# Side-chain substitutions in a minibinder against a Fulvivirga DUF2383 protein

## The starting design

The starting design was a 63-residue minibinder whose four helices lay against a largely helical face of a DUF2383 domain-containing protein from Fulvivirga. All structures and changes in binding described here came from computation, not experiment.

Target sequence: MDTKVSSEVKEIFEVLNERIRGYEKAAEHVRSTEYRSLFEKHMRESRNFENELRPYSEKAPEEAGTRIQGDTWRYWMGLKGALSSDKDESMLEACIRGEKAAIDKYEHVLEDDDLPTDLRTVLRRQLAEIRTSHDNLERLEDLE

Starting binder: MTDNELTKRFLAFMEGDPDASPEFIELLRKKYAGTITDAETKRAVKLFEEEVDMALIEKFINQ

A model of the two together, with the target as the first chain:
């Protein structure tokens, strides 16, 4: 596996780790048990995505860290929650923003014409699942 | 850490930032004091989303 592809998979691990930590913080803030369960499901989804990608990277997802140092995204979400009166809607909005960031990263990596065919197939399926999650969250926000 | 303690720490950080919006700082003061109205709360959240990016948060957590 070449250095560029290995670096790109590491970037995917970074955004998935950010997604996990973001959903963890959102689950801590929401009052709705249904939203908490949904956010915990998306955390498990991200861990499953990481496991599927382990064969394509020298570094494990545990070693990759996040794009932003420390818990920066978690602090941003925590401050938004602390300032907000409607915790459930506020966390949905934040999660939609986070899903868009993950989608953007997957789309950027998928522009690389040199990806192994099997890796490209896995990433496309994961992206489709994240897009479905994003669309579901937008539907829930519209109903709020 | 409680929402109120987090707000207090963030307010102190923002008061030290020469580029921070005076309107946003005043809304943070009202939030910490417990005197903020519902309309002011919505305004504070809007300004938070407009003015507070990840780079600013990184500075806040590293102080």
């Amino acid at each position: 596996m070449d250095t560029k592809v290995s670096s790109e998979v590491k970037e995917i691990f970074e955004v998935l780790n950010e997604r996990i930590r973001g959903y963890e913080k959102a689950a801590e803030h929401v009052r709705s048990t249904e939203y908490r369960s949904l956010f915990e499901k998306h955390m498990r989804e991200s861990r499953n995505f990481e496991n599927e990608l382990r064969p394509y990277s020298e570094k494990a997802p545990e070693e990759a860290g996040t794009r932003i140092q420390g818990d920066t995204w978690r602090y941003w979400m925590g401050l938004k929650g602390a300032l907000s009166s409607d915790k459930d809607e506020s966390m949905l909005e934040a999660c939609i923003r986070g899903e868009k960031a993950a989608i953007d990263k997957y789309e950027h990596v998928l522009e690389d014409d040199d990806l192994p065919t099997d890796l490209r197939t896995v990433l496309r399926r994961q992206l489709a699942e994240i897009r479905t999650s994003h669309d579901n969250l937008e539907r829930l926000e519209d109903l709020e | 850490m409680t929402d109120n303690e987090l707000t207090k720490r963030f307010l102190a950080f923002m008061e030290g930032d020469p580029d921070a919006s005076p309107e946003f700082i005043e809304l943070l003061r009202k939030k910490y004091a417990g005197t903020i109205t519902d309309a002011e709360t919505k305004r504070a959240v809007k300004l938070f989303e407009e003015e507070v990016d990840m780079a600013l948060i990184e500075k806040f957590i590293n102080q």

The binder's Phe48, in helix 3, rested on target Trp76, Leu79, Lys80 and Leu83, while its neighbour Glu49 formed a salt bridge with Lys80. Binder helix 4 covered target Thr72, Trp73, Tyr75 and Trp76, helix 2 met Leu83, and helix 1 reached Leu79 and Ala82. Each variant was built on, and compared with, the best design so far, termed the template. Substitutions always refer to the binder.

## Asp3Glu, Tyr32Leu and Phe48Tyr

With Asp3Glu, Tyr32Leu and Phe48Tyr, the predicted interaction was essentially undisturbed, and the template stayed. Glu3 preserved a salt bridge to target Lys87, and position 32 made no lasting contact in either form. Tyr48 kept the ring's packing and added a hydrogen bond to the backbone of target Trp76, without net benefit in this combination.

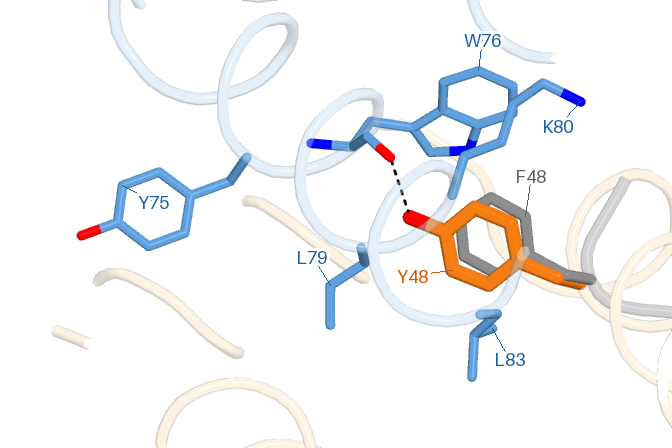
Phe48Tyr beside target Trp76, Leu79, Lys80 and Leu83, with the old side chain gray, the new one orange and target residues blue. Throughout, dashed lines are the polar contacts of just the one model drawn; a bond that most other predictions lack is treated as absent in the text.

## Leu28Arg, Val52Ile and Ile61Val

For Leu28Arg, Val52Ile and Ile61Val, the predicted binding outlook was strongly negative. No reliable complex emerged, and the variant was discarded. Leu28 had touched target Leu83, a greasy partner probably ill suited to arginine, while valine shortened the side chain lying on target Thr72 and Tyr75.

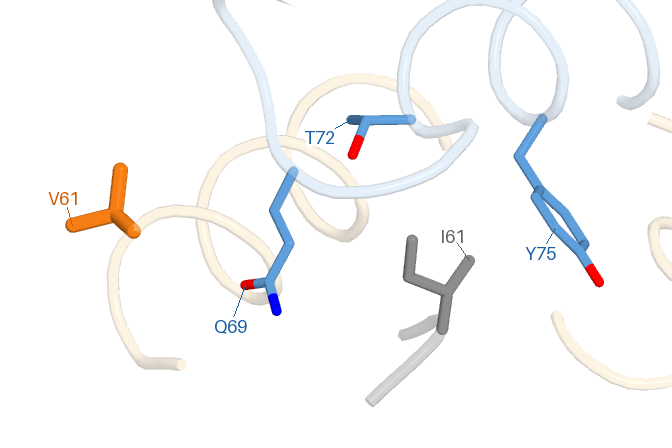
Ile61Val near target Thr72 and Tyr75, with the variant laid onto the earlier pose.

## Lys31Met, Thr41Asn and Phe48Glu

Introducing Lys31Met, Thr41Asn and Phe48Glu sharply lowered predicted affinity and left the binder without a dependable placement. Methionine could not reproduce Lys31's hydrogen bond to the backbone of target Ala82, and Glu48 replaced a central ring with a charge that is costly to bury. Either could explain the loss.

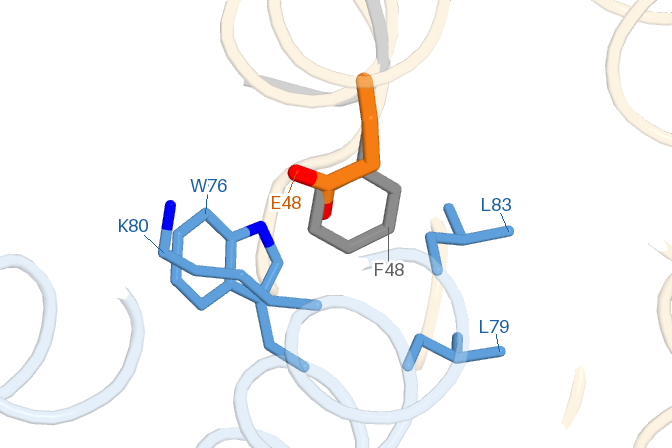
Phe48Glu among target Trp76, Leu79, Lys80 and Leu83, overlaid on the earlier pose.

## Thr2Ser

Thr2Ser left the modelled interaction much as it was and was not adopted. Neither side chain engaged the target consistently from this terminal loop.

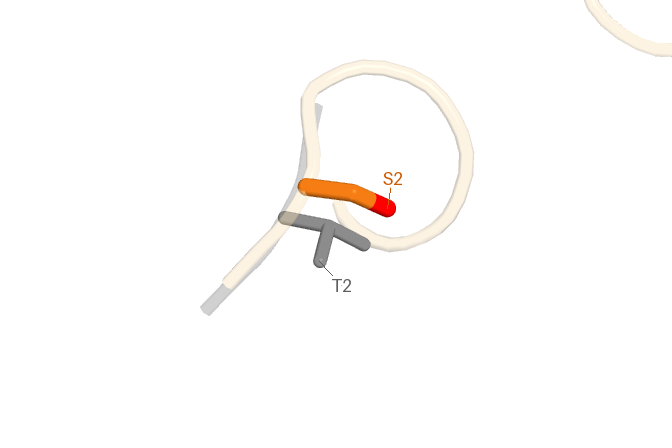
Thr2Ser, with no target residue near enough to draw.

## Asp3Asn, Val45Ala and Ile57Pro

The outlook for Asp3Asn, Val45Ala and Ile57Pro was negative, with weaker binding predicted in a different pose. Neutral Asn3 lost the salt bridge to target Lys87 and lay on Tyr75. Ala45 still reached target Leu83, but Pro57, a residue liable to distort helix 4, kept target Trp76 while losing Thr72.

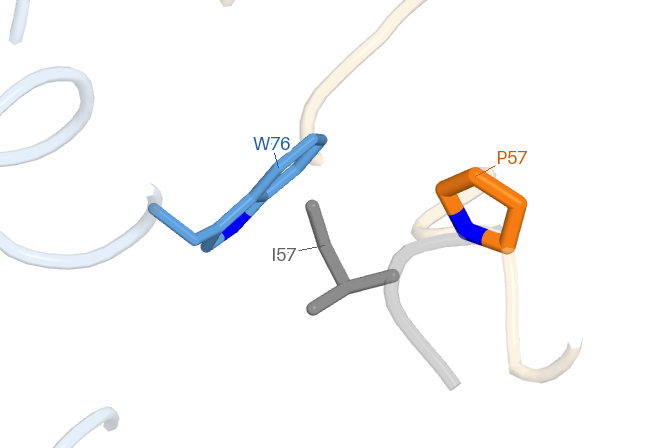
Ile57Pro beside target Trp76, with the old binder laid onto the new pose.

## Phe48Tyr, Glu49Asp and Glu58Leu

Introducing Phe48Tyr, Glu49Asp and Glu58Leu raised predicted affinity, and this variant became the template. Tyr48 again bonded to the backbone of target Trp76. Asp49 retained the Lys80 salt bridge, and its own backbone bonded to target Arg97. Leu58 settled on target Gln69 and Thr72, which glutamate had only grazed. Since Tyr48 had earlier appeared without benefit, the other substitutions probably contributed.

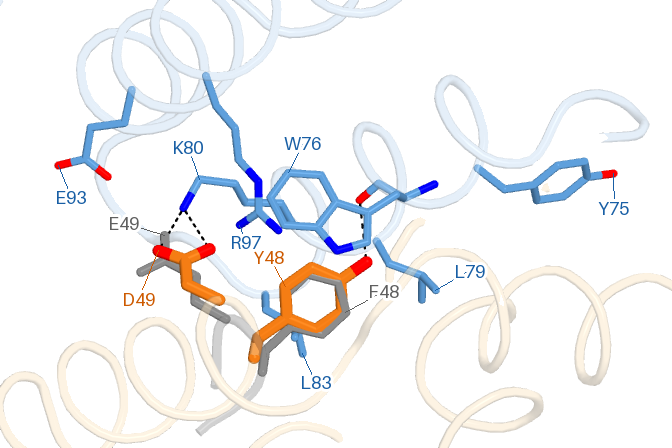
Phe48Tyr and Glu49Asp with target Trp76, Lys80, Glu93 and Arg97.

## Lys31Asp, Ile57Val and Leu58Arg

Due to Lys31Asp, Ile57Val and Leu58Arg, the predicted interaction was severely undermined, and no credible pose was found. Aspartate lacked the long aliphatic stem with which Lys31 had met target Leu83, and Arg58 put a charge where leucine had packed. Val57 trimmed a side chain facing target Thr72 and Trp76.

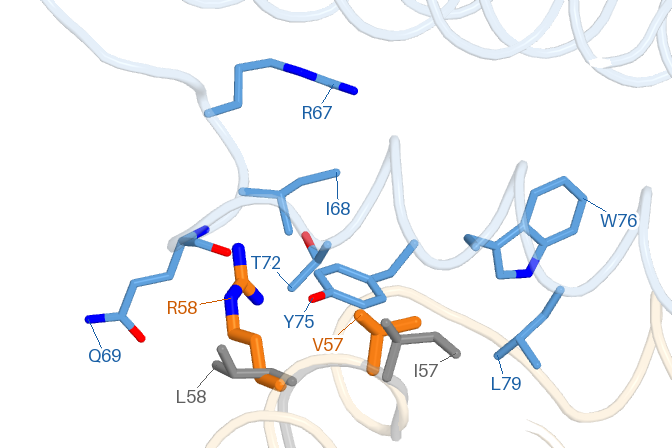
Ile57Val and Leu58Arg near target Gln69, Thr72 and Trp76, superposed on the earlier pose.

## Asn4Gln, Thr41Ser and Ala44Met

For Asn4Gln, Thr41Ser and Ala44Met, the predicted binding outlook was strongly positive, and all were carried forward. Gln4 remained uninvolved, but in helix 3 Ser41 hydrogen-bonded to target Ser85, and Met44 reached Leu83 where alanine had not. Binder Thr7 and Phe10 also closed on that leucine and Lys31 bonded to its backbone, although Val45 left it. Fuller enclosure of target Leu83 plausibly underlay the gain.

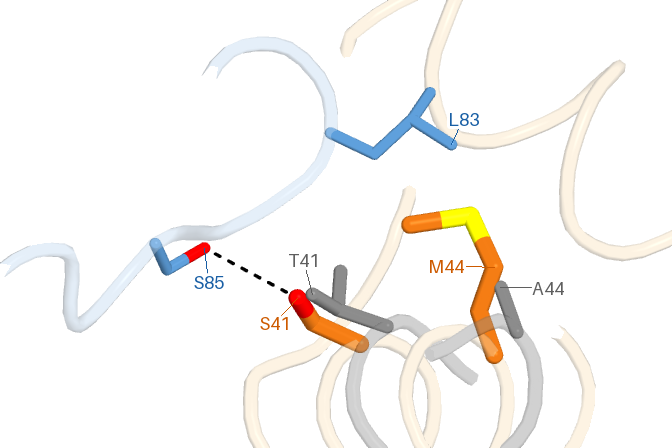
Thr41Ser and Ala44Met beside target Leu83 and Ser85.

## Lys31Gly, Asp49Asn and Ile57Thr

Introducing Lys31Gly, Asp49Asn and Ile57Thr greatly lowered predicted affinity, so the template stood. Gly31 gave up both packing and hydrogen bonding at target Leu83, uncharged Asn49 forfeited the Lys80 salt bridge, and the more polar Thr57 lost target Trp76. These losses could not be weighed separately.

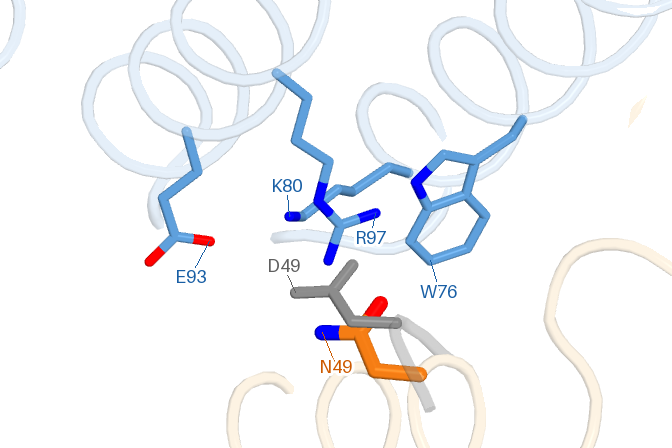
Asp49Asn with target Trp76, Lys80, Glu93 and Arg97.

## Gly16Lys, Tyr48Leu and Leu58Glu

Due to Gly16Lys, Tyr48Leu and Leu58Glu, the modelled interaction was badly weakened. Position 16 stayed out of contact. Leu48, lacking ring and hydroxyl, lost target Leu79 and the Trp76 backbone bond, while Glu58 moved from target Gln69 and Thr72 to Ile68. The hydrogen bonds from binder Lys31 and Ser41 also disappeared, suggesting wider loosening.

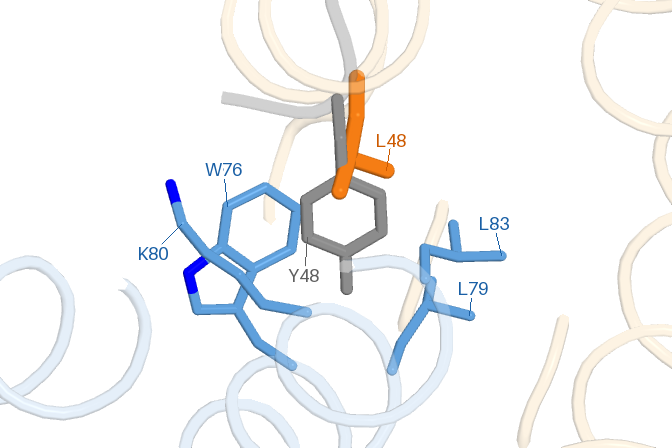
Tyr48Leu among target Trp76, Leu79, Lys80 and Leu83.

## Ala12Pro

Ala12Pro had a positive predicted binding outlook and entered the template. Position 12 made no sustained target contact before or after, so the effect was presumably indirect, perhaps through reshaping helix 1. Binder Asp3 left target Ala82 and Lys87 for a salt bridge with Lys25 and a hydrogen bond with His29, despite the like charge of nearby Glu28. Binder Leu6 lost target Leu79.

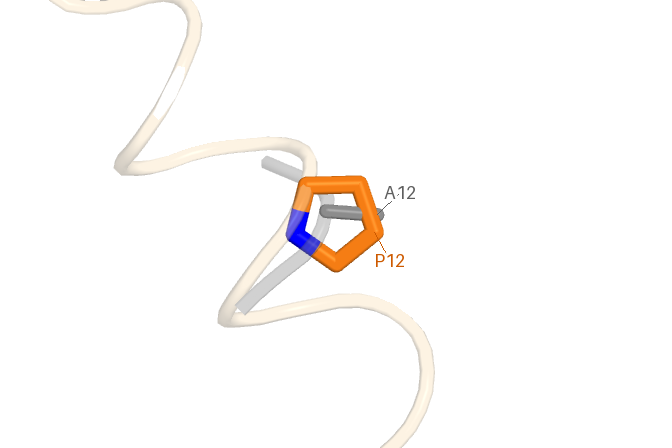
Ala12Pro, with no target residue within drawing range.

## Met44Ala, Tyr48Phe and Asp49Glu

Introducing Met44Ala, Tyr48Phe and Asp49Glu, all reversions, lowered predicted affinity substantially. Ala44 scarcely reached target Leu83, Phe48 lost the Trp76 backbone bond, and Glu49 kept the Lys80 salt bridge but not the Arg97 bond. The loss supported the earlier choices as a group.

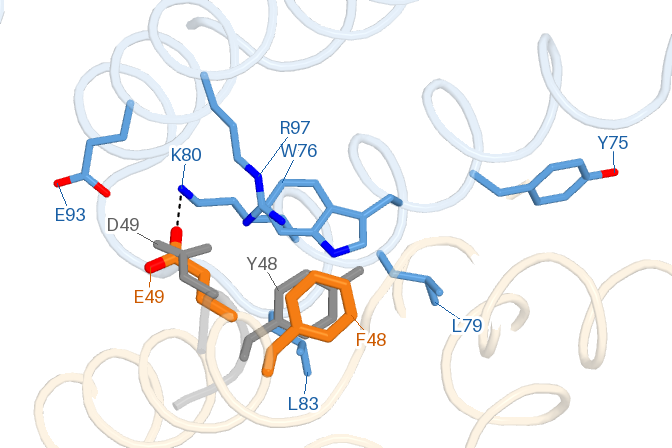
Tyr48Phe and Asp49Glu near target Trp76, Lys80 and Arg97.

## Phe10Leu, Val52Met and Leu58Phe

With Phe10Leu, Val52Met and Leu58Phe, the predicted interaction was about unchanged, and none was retained. The smaller Leu10 withdrew from target Leu79 and mostly from Leu83, but binder Leu6 regained Leu79, possibly compensating. Met52 kept the loop's bond to target Trp76, as befits a backbone interaction, and Phe58 held target Gln69 but not Thr72.

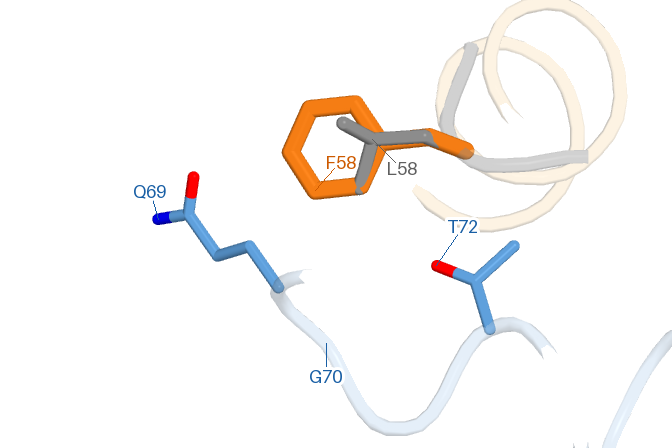
Leu58Phe beside target Gln69, Gly70 and Thr72.

## Asp3Gly, Val45Phe and Val52Ile

The predicted outlook for Asp3Gly, Val45Phe and Val52Ile was markedly negative. Glycine abandoned the polar links to target Lys25 and His29. Phe45 spread onto target Lys80 and Leu83, and Ile52 packed against Trp76, yet binder Met44 and Ser41 lost their partners. The bulky ring may have crowded out its helix 3 neighbours.

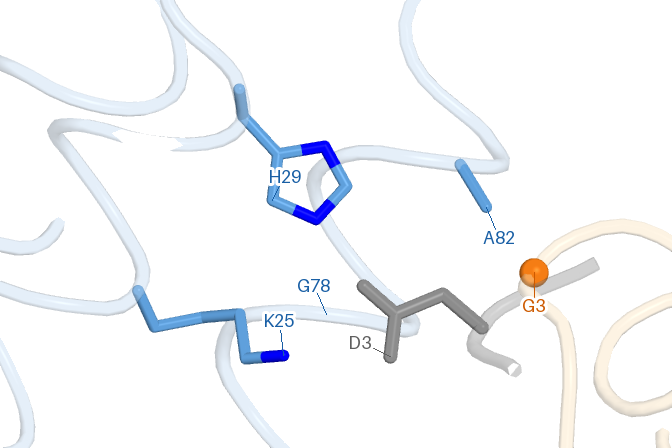
Asp3Gly with target Lys25, His29, Gly78 and Ala82.

## Asp3Tyr, Val45Phe and Met54Phe

Introducing Asp3Tyr, Val45Phe and Met54Phe lowered predicted affinity steeply, with no trustworthy docking. Tyrosine removed the charge paired with target Lys25, and rigid rings replaced the small Val45 at target Ser84 and the flexible Met54 near Trp73 and Trp76. Crowding was possible but unconfirmed.

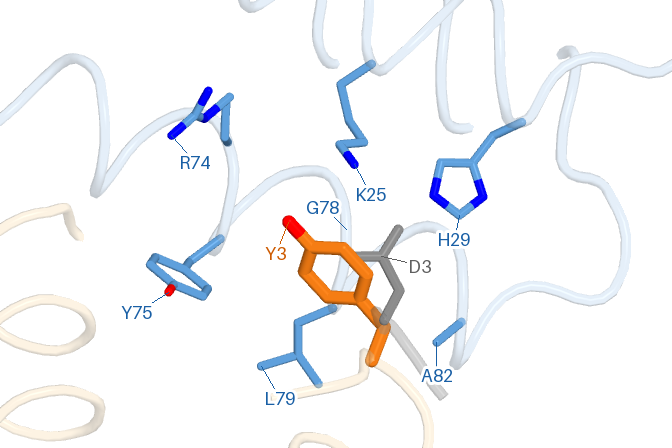
Asp3Tyr near target Lys25, His29 and Tyr75, shown on the earlier pose.

## Leu6Gly, Phe10Tyr and Leu58Phe

Due to Leu6Gly, Phe10Tyr and Leu58Phe, the predicted interaction was heavily undermined and the binder shifted. Gly6 lost target Tyr75, Tyr10 lost Leu79 and Leu83, and Phe58 merely brushed target Met77. Because Phe58 had been tolerated before, the reduced hydrophobicity of helix 1 seemed the likelier cause.

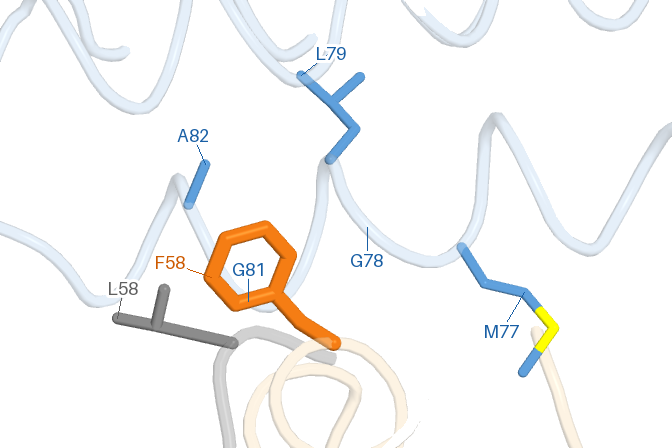
Leu58Phe near target Met77, with the old binder placed on the new pose.

## Tyr32Arg, Met54Pro and Ile57Val

For Tyr32Arg, Met54Pro and Ile57Val, the predicted binding outlook was neutral, and the template was kept. Arg32 gave up only a marginal contact with target Leu83. Pro54 retained target Ile68 but lost Thr72, Trp73 and Trp76, while Val57 extended its contacts to Tyr75 and Leu79, perhaps offsetting this. Valine at 57 was thus not harmful in every setting.

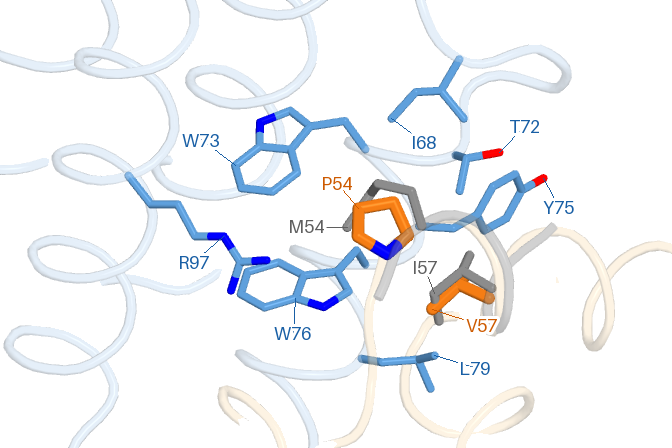
Ile57Val and Met54Pro with target Ile68, Thr72, Tyr75 and Trp76.

## Leu6Asn, Val45Ala and Tyr48Arg

Introducing Leu6Asn, Val45Ala and Tyr48Arg cut predicted affinity sharply and left the pose unresolved. All reduced hydrophobic character at the interface. Arg48 also brought a positive charge toward target Lys80, probably a poor exchange for the ring.

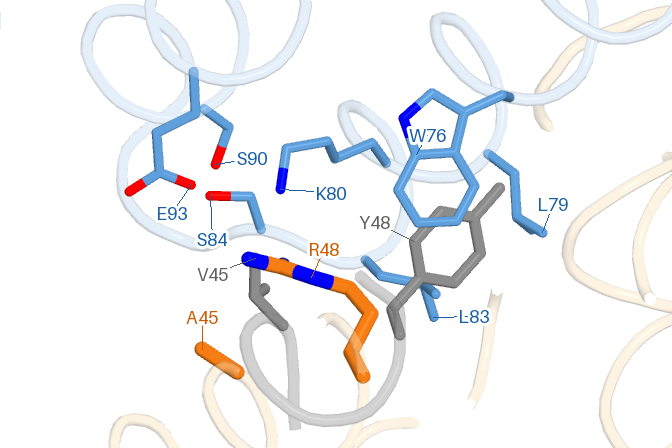
Tyr48Arg and Val45Ala near target Trp76, Lys80, Leu83 and Ser84.

## Lys31Ile, Asp49Tyr and Ile61Tyr

Due to Lys31Ile, Asp49Tyr and Ile61Tyr, the modelled interaction was greatly undermined, and no convincing complex formed. Isoleucine could not supply Lys31's bond to the target Leu83 backbone, nor tyrosine the salt bridge to Lys80. Tyr61 added bulk against target Tyr75.

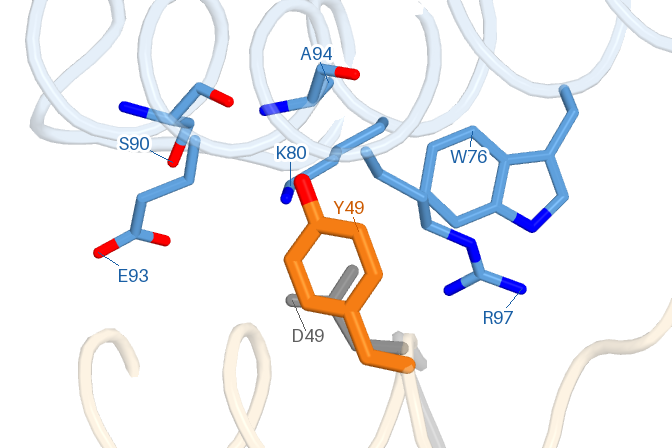
Asp49Tyr beside target Trp76, Lys80, Glu93 and Arg97, mapped onto the earlier pose.

## The resulting design and the target's preferences

The best design carried Asn4Gln, Ala12Pro, Thr41Ser, Ala44Met, Phe48Tyr, Glu49Asp and Glu58Leu. Its interface was modelled with confidence, and its predicted binding far exceeded that of the start.

Final binder: MTDQELTKRFLPFMEGDPDASPEFIELLRKKYAGTITDAESKRMVKLYDEEVDMALILKFINQ

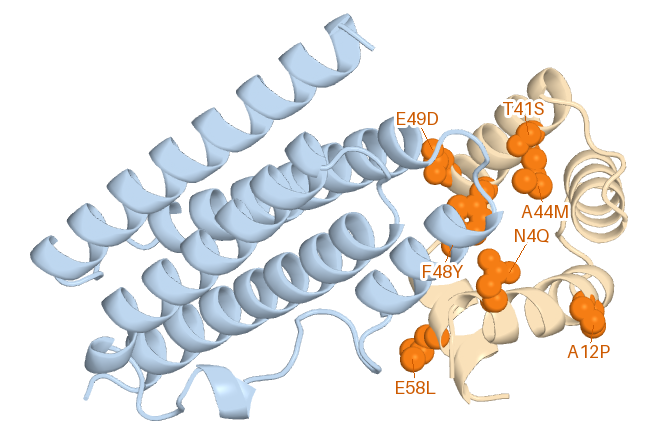
The final complex, with the target pale blue, the binder pale orange and side chains differing from the start as orange spheres.

The predictions favored hydrophobic cover over target Trp76, Leu79 and Leu83. This came from an aromatic ring at binder position 48, preferably tyrosine, with Phe10, Leu28 and Met44 around target Leu83. Nonpolar residues at binder positions 6, 54, 57, 58 and 61 suited the adjoining surface around target Thr72 and Tyr75, with some latitude in size. At the rim, the models favored binder Asp3 toward target Lys25 and His29, Asp49 toward Lys80, Ser41 toward Ser85, and Lys31 toward the Leu83 backbone. Pro12 appeared to help indirectly.

The predictions disfavored variants that put a charge or leucine at binder position 48, removed the acid at 3 or 49, replaced Lys31 or Val45, or made Leu6 small or polar. Each of these changes was tried only alongside others, so the cautions apply more firmly to the combinations than to any one residue.